Side-chain changes in a minibinder against cytochrome c prime

Target, cytochrome c prime from Pseudomonadota: MRAFSTLAFAAVVATVALPASAQFAKAEDAIKYRQSALSVLGTHFSRLGAMANGKMPFDAKSAQESAEVVAFMSKLPWAGFGAGTEGGKAKPEVWKEQAKFHDLSGKMEAEVVKLNAAAKTGNLDNLKTAFGPAANSCKSCHDSFRNK

Starting binder: MDDDEMTYEEMEAAFQEFLQDPDVDPFDLLGAFAAFAGAGNDPEARREFRELVRERRRERDENR

The predicted pose of the binder on its target:
């Protein structure tokens, strides 16, 4: 005879982390999101670089459109690095040093905002002047998290 | 042609490989943005970009 009291013990499932900052159902979705955002950002950033360095003809409208994309997209990848999203070949230092990560990503965002403002002038010399610092901000993130 | 040299056209193609690579380290990708941006006009940036390309190709060979 099996006596089972009804335990209203709704097992709280799983500490499977859906962290408080998660915008994604699964870690794989966050990884794809940040890689896709960086791919779009890099596509437009390289077009600006090609114009700034004389490898592609300068076109004021194209530069304005690409700089707007770069400025907008520069805010997006970082949401894909929330808690519980380790993996996708990202270095674990990102999750160990969150304050440093946010500081560097915020500096990059600030520089690409200045790049967008320069592109809006339609002036190639302004674009060239702003492009270098924006590129250096990308390098700073790389150098800080390139470990080894 | 020297195996260590990349034309700008080859660098551009390699940069597209970075952009389309779902397995690239996102911070190596950011490094590629900076290095490729200068590679056409700056020998140091060109050298840095080549090293990123070689390192990524080595990693892909290891991962098969």
């Amino acid at each position: 005879m099996r006596a089972f009291s009804t335990l209203a013990f709704a097992a709280v499932v799983a500490t499977v982390a859906l962290p408080a900052s998660a915008q994604f159902a699964k870690a794989e979705d966050a990884i794809k999101y940040r890689q896709s955002a960086l791919s779009v950002l890099g596509t437009h950033f390289s077009r600006l670089g090609a114009m700034a360095n004389g490898k592609m003809p300068f076109d004021a409208k194209s530069a304005q459109e690409s700089a707007e994309v770069v400025a907008f997209m520069s805010k997006l990848p970082w949401a894909g690095f929330g808690a519980g999203t380790e993996g996708g070949k990202a270095k674990p230092e990102v999750w160990k040093e969150q304050a440093k990560f946010h500081d560097l990503s915020g500096k990059m965002e600030a520089e690409v905002v200045k790049l967008n403002a320069a592109a809006k002038t339609g002036n190639l010399d302004n674009l060239k002047t702003a492009f270098g610092p924006a590129a250096n901000s990308c390098k700073s993130c790389h150098d800080s998290f390139r470990n080894k | 042609m020297d195996d260590d040299e990349m034309t700008y056209e080859e660098m551009e193609a390699a940069f597209q490989e970075f952009l389309q690579d779902p397995d690239v380290d996102p911070f190596d990708l950011l490094g590629a943005f900076a290095a490729f941006a200068g590679a056409g006009n700056d020998p140091e940036a060109r050298r840095e970009f080549r090293e990123l390309v070689r390192e990524r190709r080595r990693e892909r060979d290891e991962n098969r």

All structures here were predicted, and every verdict on binding was computed from them rather than measured.

1. The first mutant of the binder combined Tyr8Glu, Asp25Tyr and Ala34Tyr. Tyr8 had rested on target Lys55, Asp25 had grazed target Lys89 and Lys91, and Ala34 had lain against target Lys139. It ranked far worse than the start, which remained the running best. The model could not place it with confidence. A tyrosine may have been too bulky for the alanine's space, although no single change could be blamed.

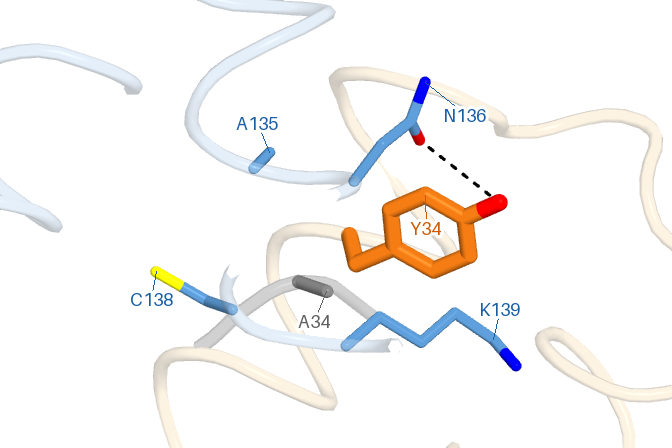
Ala34Tyr beside target Ala135, Cys138 and Lys139, with the old side chain gray, the new one orange and target residues blue. Here and below, any dashes link polar atoms that lie close in one sampled model; some don't hold up in repeat predictions, and the text doesn't count them.

2. Next came Leu19Lys, Asp23Leu and Phe27Ile. Leu19 had covered target Ser39, Gly42 and Thr43, and Asp23 had brushed target Lys89. Phe27, in helix 2, had occupied a hydrophobic pocket formed by target Phe81, Val94, Phe101, Cys141 and Phe145. By the model, this mutant was less likely to bind. Lys19 kept only target Thr43, now with a hydrogen bond, while Ile27 met target Lys89, Phe145 and Arg146. The shorter, branched isoleucine probably could not reach as far into the pocket.

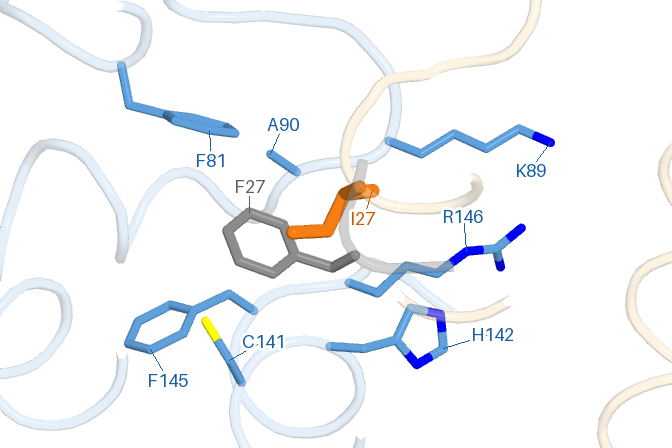
Phe27Ile among target Phe81, Lys89, Cys141, Phe145 and Arg146.

3. Asp3Glu, Phe27Met and Asn41Gly altered the same pocket residue and two loop positions. Asp3 had no lasting partner, whereas Asn41 had hydrogen-bonded to target Asn53. The set was predicted to be advantageous and became the running best. Glu3 and Gly41 made no steady contact, but Met27 retained target Val94, Phe101, Cys141 and Phe145. Its backbone and binder Asp28 both hydrogen-bonded to target His142. Flexible methionine may have let the helix settle while keeping the pocket filled.

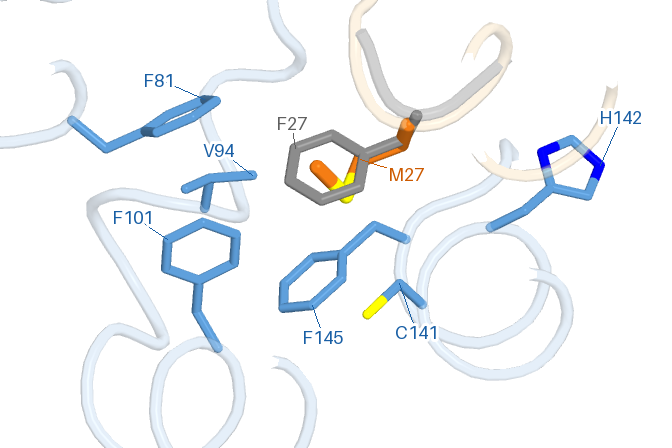
Phe27Met with target Val94, Phe101, Cys141, His142 and Phe145.

4. This mutant carried Phe18Ser, Asp25Trp and Met27Gln. Phe18 had skimmed target Gln35, Asp25 had formed a salt bridge with target Lys91, and Met27 had filled the pocket. The changes were predicted to be very damaging. No reliable pose emerged, plausibly because a charge pair was removed and a polar amide was offered to a greasy site.

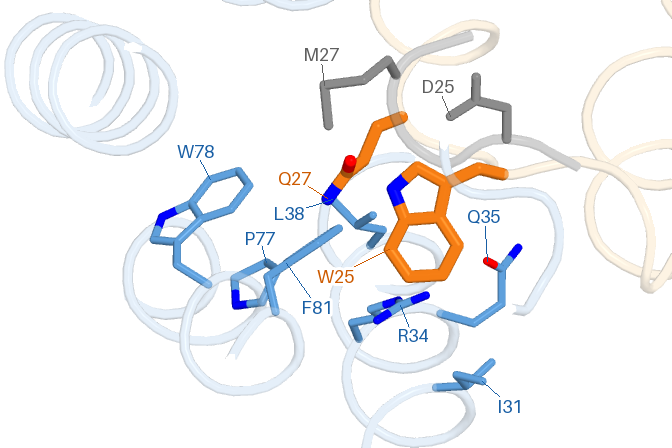
Met27Gln and Asp25Trp laid onto the earlier pose, with target Arg34, Gln35, Leu38, Trp78 and Phe81.

5. Asp23Gly, Ala34Asp and Leu52Gln were tried together. Asp23 had leaned on target Lys89, Ala34 on target Ala135 and Lys139, and Leu52 faintly on target His142. The mutant ranked far worse, and its placement was uncertain. Burying a carboxylate at binder position 34 may have cost more than the nearby lysine could repay.

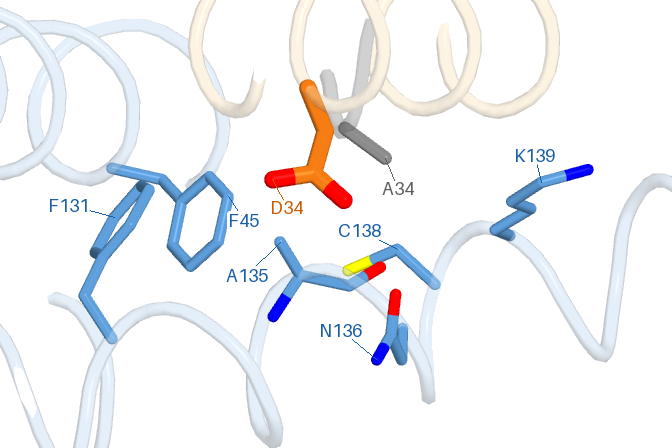
Ala34Asp laid onto the earlier pose, near target Ala135, Cys138 and Lys139.

6. Met27Phe returned the original ring to the pocket position, alongside Gly38Ala and Gly41Asp. Gly38 had just reached target Asn53, and Gly41 had no regular contact. The model judged binding much less likely. Phe27 touched target Phe81, Ala90, Val94, Phe145 and Arg146 but missed Phe101 and Cys141, and binder Asp25 lost its salt bridge. Since phenylalanine had reached both missed residues in the start, the glycine replacements may have contributed.

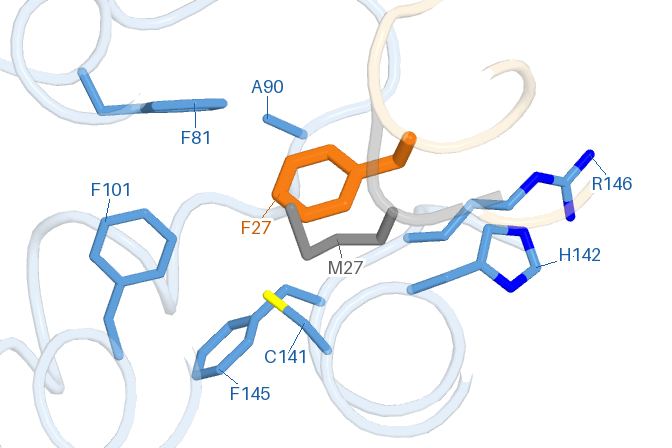
Met27Phe with target Phe81, Ala90, Phe101, Cys141 and Phe145.

7. The changes here were Phe15Ile, Asp25Gln and Leu29Ile. Phe15 had lain across target Gly42 and Ser46, Asp25 had paired with target Lys91, and Leu29 had met target Leu38. This combination ranked far below the running best and gave no trustworthy pose. Isoleucine branches close to the backbone and may have fitted these helical faces poorly, while glutamine could not supply the charge for a salt bridge.

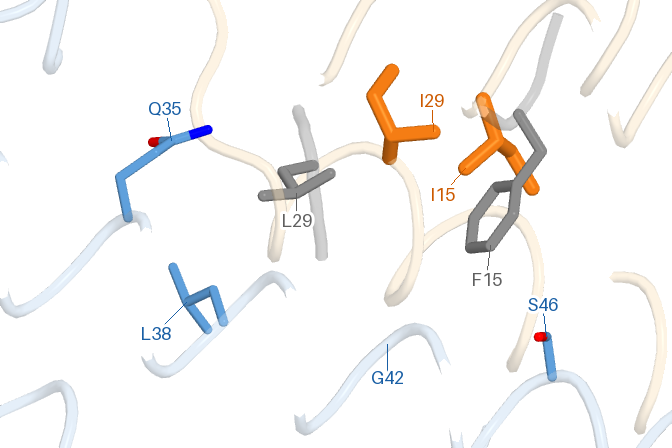
Phe15Ile and Leu29Ile laid onto the earlier pose, facing target Gln35, Leu38, Gly42 and Ser46.

8. Tyr8His, Leu30Met and Glu48Trp altered all three helices. Tyr8 had touched target Lys55, Leu30 had nestled among target Trp78, Met108, Cys138 and Cys141, and Glu48 had formed a salt bridge with target Lys139. The set was predicted to be damaging. His8 kept its partner, Met30 exchanged target Met108 and Cys138 for Leu38 and His142, and Trp48 lay on target Lys139 and His142. The loss of salt bridges from binder positions 48 and 25 may have outweighed the new packing.

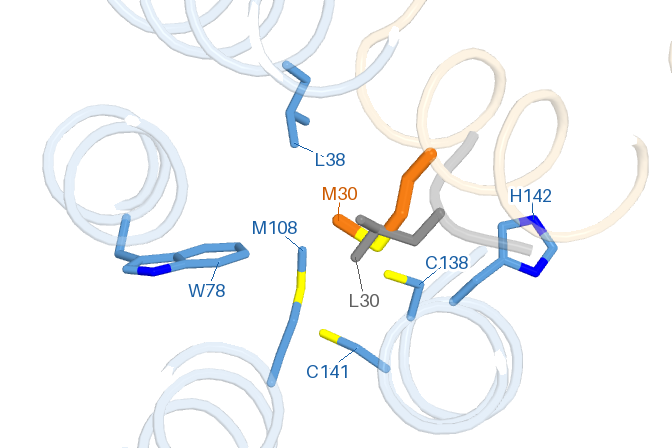
Leu30Met among target Leu38, Trp78, Met108, Cys138, Cys141 and His142.

9. Leu30Ile came with Ala45Phe and Arg50Leu. Leu30 had sat in the site around target Trp78, while Ala45 and Arg50, in helix 3, had no persistent target contacts. The mutant ranked better and became the running best. Ile30 held target Trp78, Met108 and Cys138 and traded Cys141 for Leu38. Binder Phe45 reached target Ala135, binder Ala34 moved from target Lys139 to Cys138, and Leu50 stayed unengaged. A snugger helix 2, extra hydrophobic contact from helix 3, or both could explain the gain.

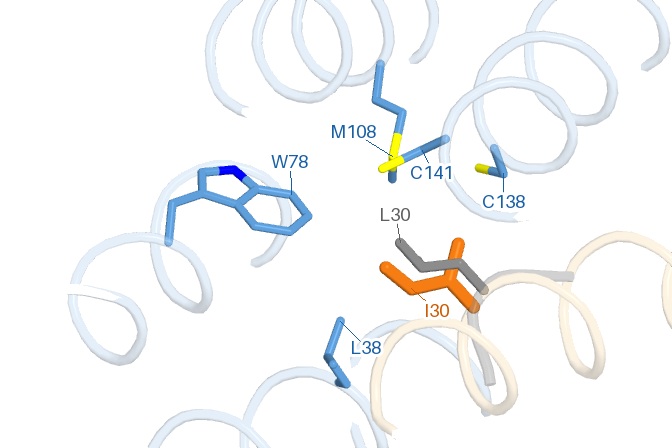
Leu30Ile with target Leu38, Trp78, Met108, Cys138 and Cys141.

10. Tyr8Glu, Val24Ser and Pro26Phe followed. Tyr8 had contacted target Lys55, the Val24 backbone had hydrogen-bonded to target Gln35, and Pro26 had fitted against target Phe81 and Ala90. Binding was far less likely by the model, which found no convincing arrangement. Replacing a compact, rigid proline with a large ring perhaps disturbed the start of helix 2.

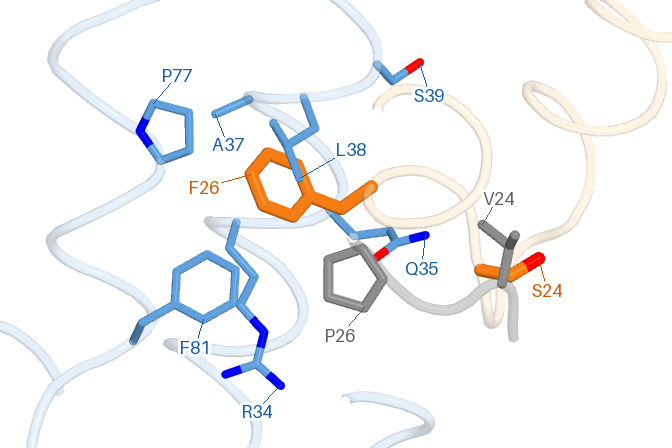
Pro26Phe and Val24Ser laid onto the earlier pose, near target Arg34, Gln35, Leu38 and Phe81.

11. Another mutant joined Tyr8Arg, Leu19Lys and Asp25Ser. The old residues had engaged target Lys55, the target surface around Gly42, and target Lys89 and Lys91, respectively. It ranked much worse and could not be positioned reliably. Adding positive charge and removing an acid probably suited this lysine-rimmed site badly.

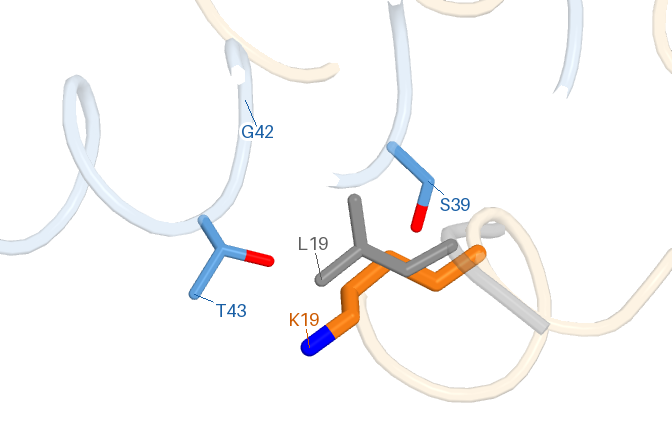
Leu19Lys laid onto the earlier pose, opposite target Ser39, Gly42 and Thr43.

12. Leu19Val, Ile30Val and Leu52Phe resized three hydrophobic side chains. Leu19 had spanned target Ser39, Gly42 and Thr43, Ile30 had filled the site at target Trp78, and Leu52 had grazed target His142. The predicted damage was large. The binder shifted, leaving Val19 on target Gln35 and Ser39, Val30 on target Phe81 alone, and Phe52 just within reach of target His142 and Arg146. The valines may have been too short to anchor the earlier pose.

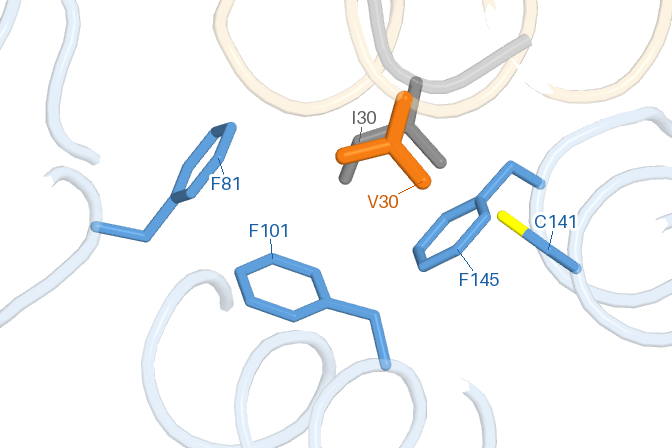
Ile30Val with the old binder laid onto the new pose, beside target Phe81, Phe101, Cys141 and Phe145.

13. Tyr8Ile and Leu19Ile were combined with Glu55Arg. Tyr8 had rested on target Lys55, Leu19 around target Gly42, and Glu55 lightly on target Arg146. The model rated this mutant much less likely to bind. Without a dependable pose, contacts could not explain why, though hydrophobicity alone may not have sufficed in helix 1.

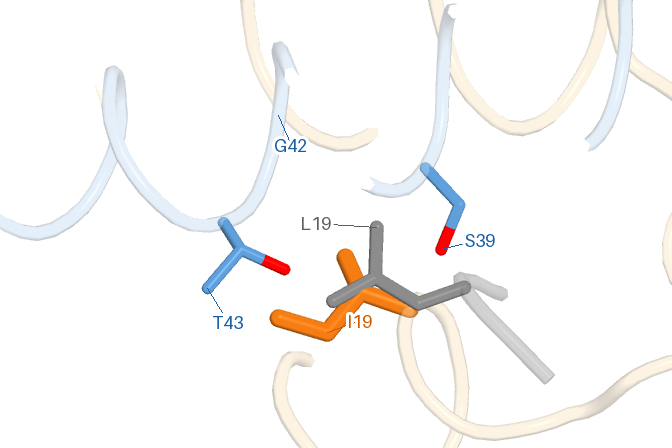
Leu19Ile beside target Ser39, Gly42 and Thr43.

14. The next set was Pro22Ala, Asp28Glu and Phe36Arg. Pro22 had brushed target Gln35, Asp28 had made a salt bridge with target Lys91, and Phe36 had covered target Ser46. It was predicted to be severely damaging, and the docking was uncertain. Glutamate preserved the charge, so its extra length, a looser loop or arginine in place of a nonpolar ring were possible causes.

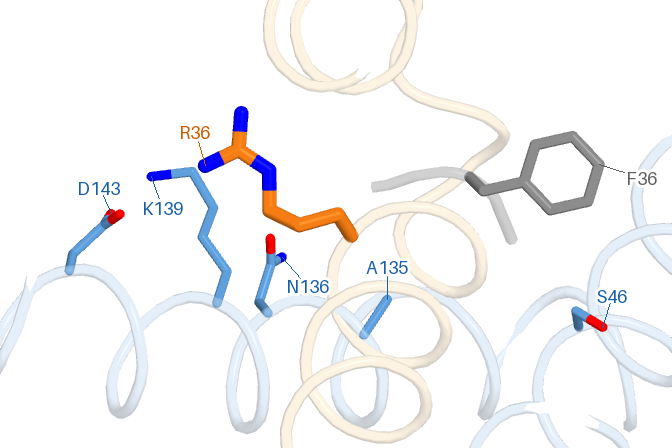
Phe36Arg laid onto the earlier pose, with target Ser46, Ala135, Lys139 and Asp143.

15. Phe15Leu, Phe45Ile and Arg56Ala were made together. Phe15 had covered target Gly42 and Ser46, binder Phe45 had touched target Ala135, and Arg56 had no stable partner. The result ranked far worse. Leu15 only skimmed target Ser46, Ile45 and Ala56 made no lasting contact, and binder Asp25 lost its salt bridge, although binder Gln16 gained a hydrogen bond to target Ser46. The aliphatic replacements apparently lacked the reach of the rings.

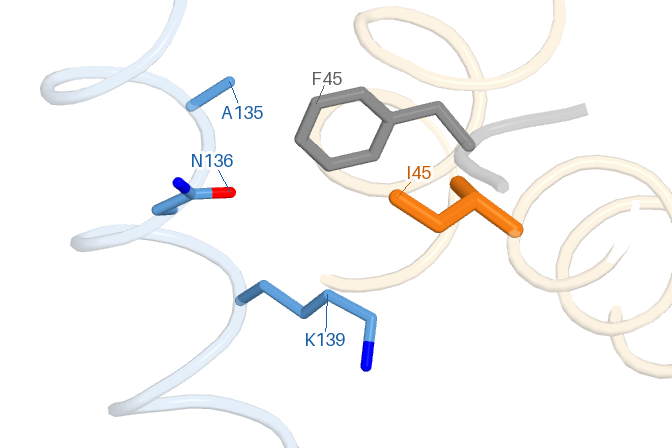
Phe45Ile near target Ala135, Asn136 and Lys139.

16. Leu19Asp, Asp25Gln and Phe45Thr replaced binder residues that had met the surface around target Gly42, target Lys89 and Lys91, and target Ala135, respectively. By the model, the mutant was far less likely to bind, and no credible pose was found. Two nonpolar contacts and a salt bridge were probably weakened at once.

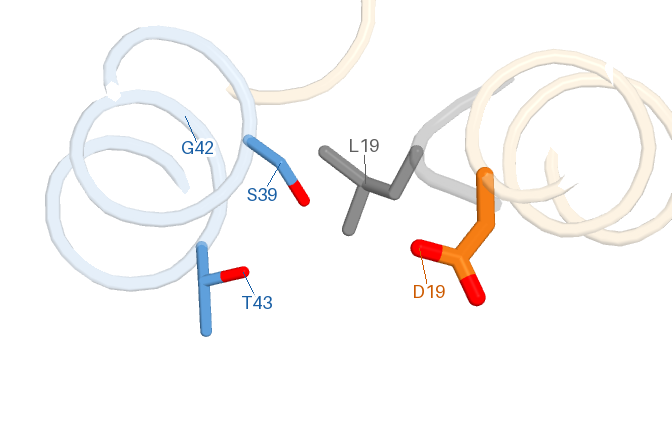
Leu19Asp laid onto the earlier pose, facing target Ser39, Gly42 and Thr43.

The best design overall was mutant 9, carrying Asp3Glu, Phe27Met, Leu30Ile, Asn41Gly, Ala45Phe and Arg50Leu. It ranked far better than the start, and its interface was predicted with confidence.

Final binder: MDEDEMTYEEMEAAFQEFLQDPDVDPMDLIGAFAAFAGAGGDPEFRREFLELVRERRRERDENR

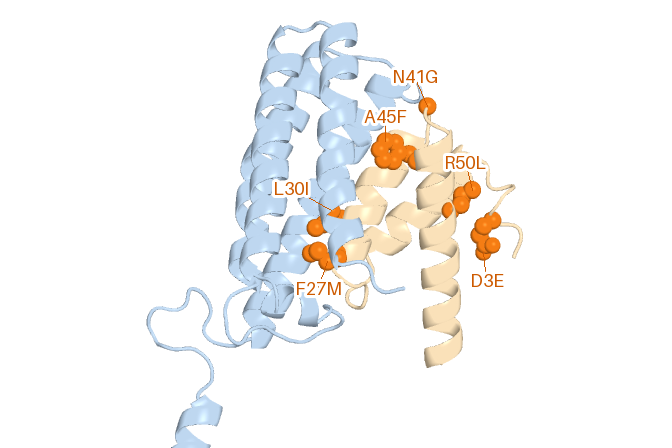
The final complex, with the target pale blue, the binder pale orange and side chains that differ from the start as orange spheres.

The predictions favored a hydrophobic helix 2 at the center of the interface. Its compact Pro26 met target Phe81 and Ala90, flexible Met27 entered the pocket at target Phe101 and Phe145, and Ile30 fitted against target Trp78 and Met108. Binder Phe33 covered target Leu41 and Phe45, with small alanines at binder positions 34 and 37. On the flanks, large nonpolar side chains (binder Phe15, Leu19, Phe36 and Phe45) suited the target's small glycine, serine and alanine residues. At the rim, binder Asp25 and Asp28 paired with target Lys91, binder Glu48 paired with target Lys139, and binder Tyr8 lay on target Lys55.

Because changes always came in threes, each position's share remained an inference. Taken together, the predictions favored keeping the rim acids and avoiding polar or shorter replacements at the hydrophobic anchors, as well as bulk or charge at binder position 34.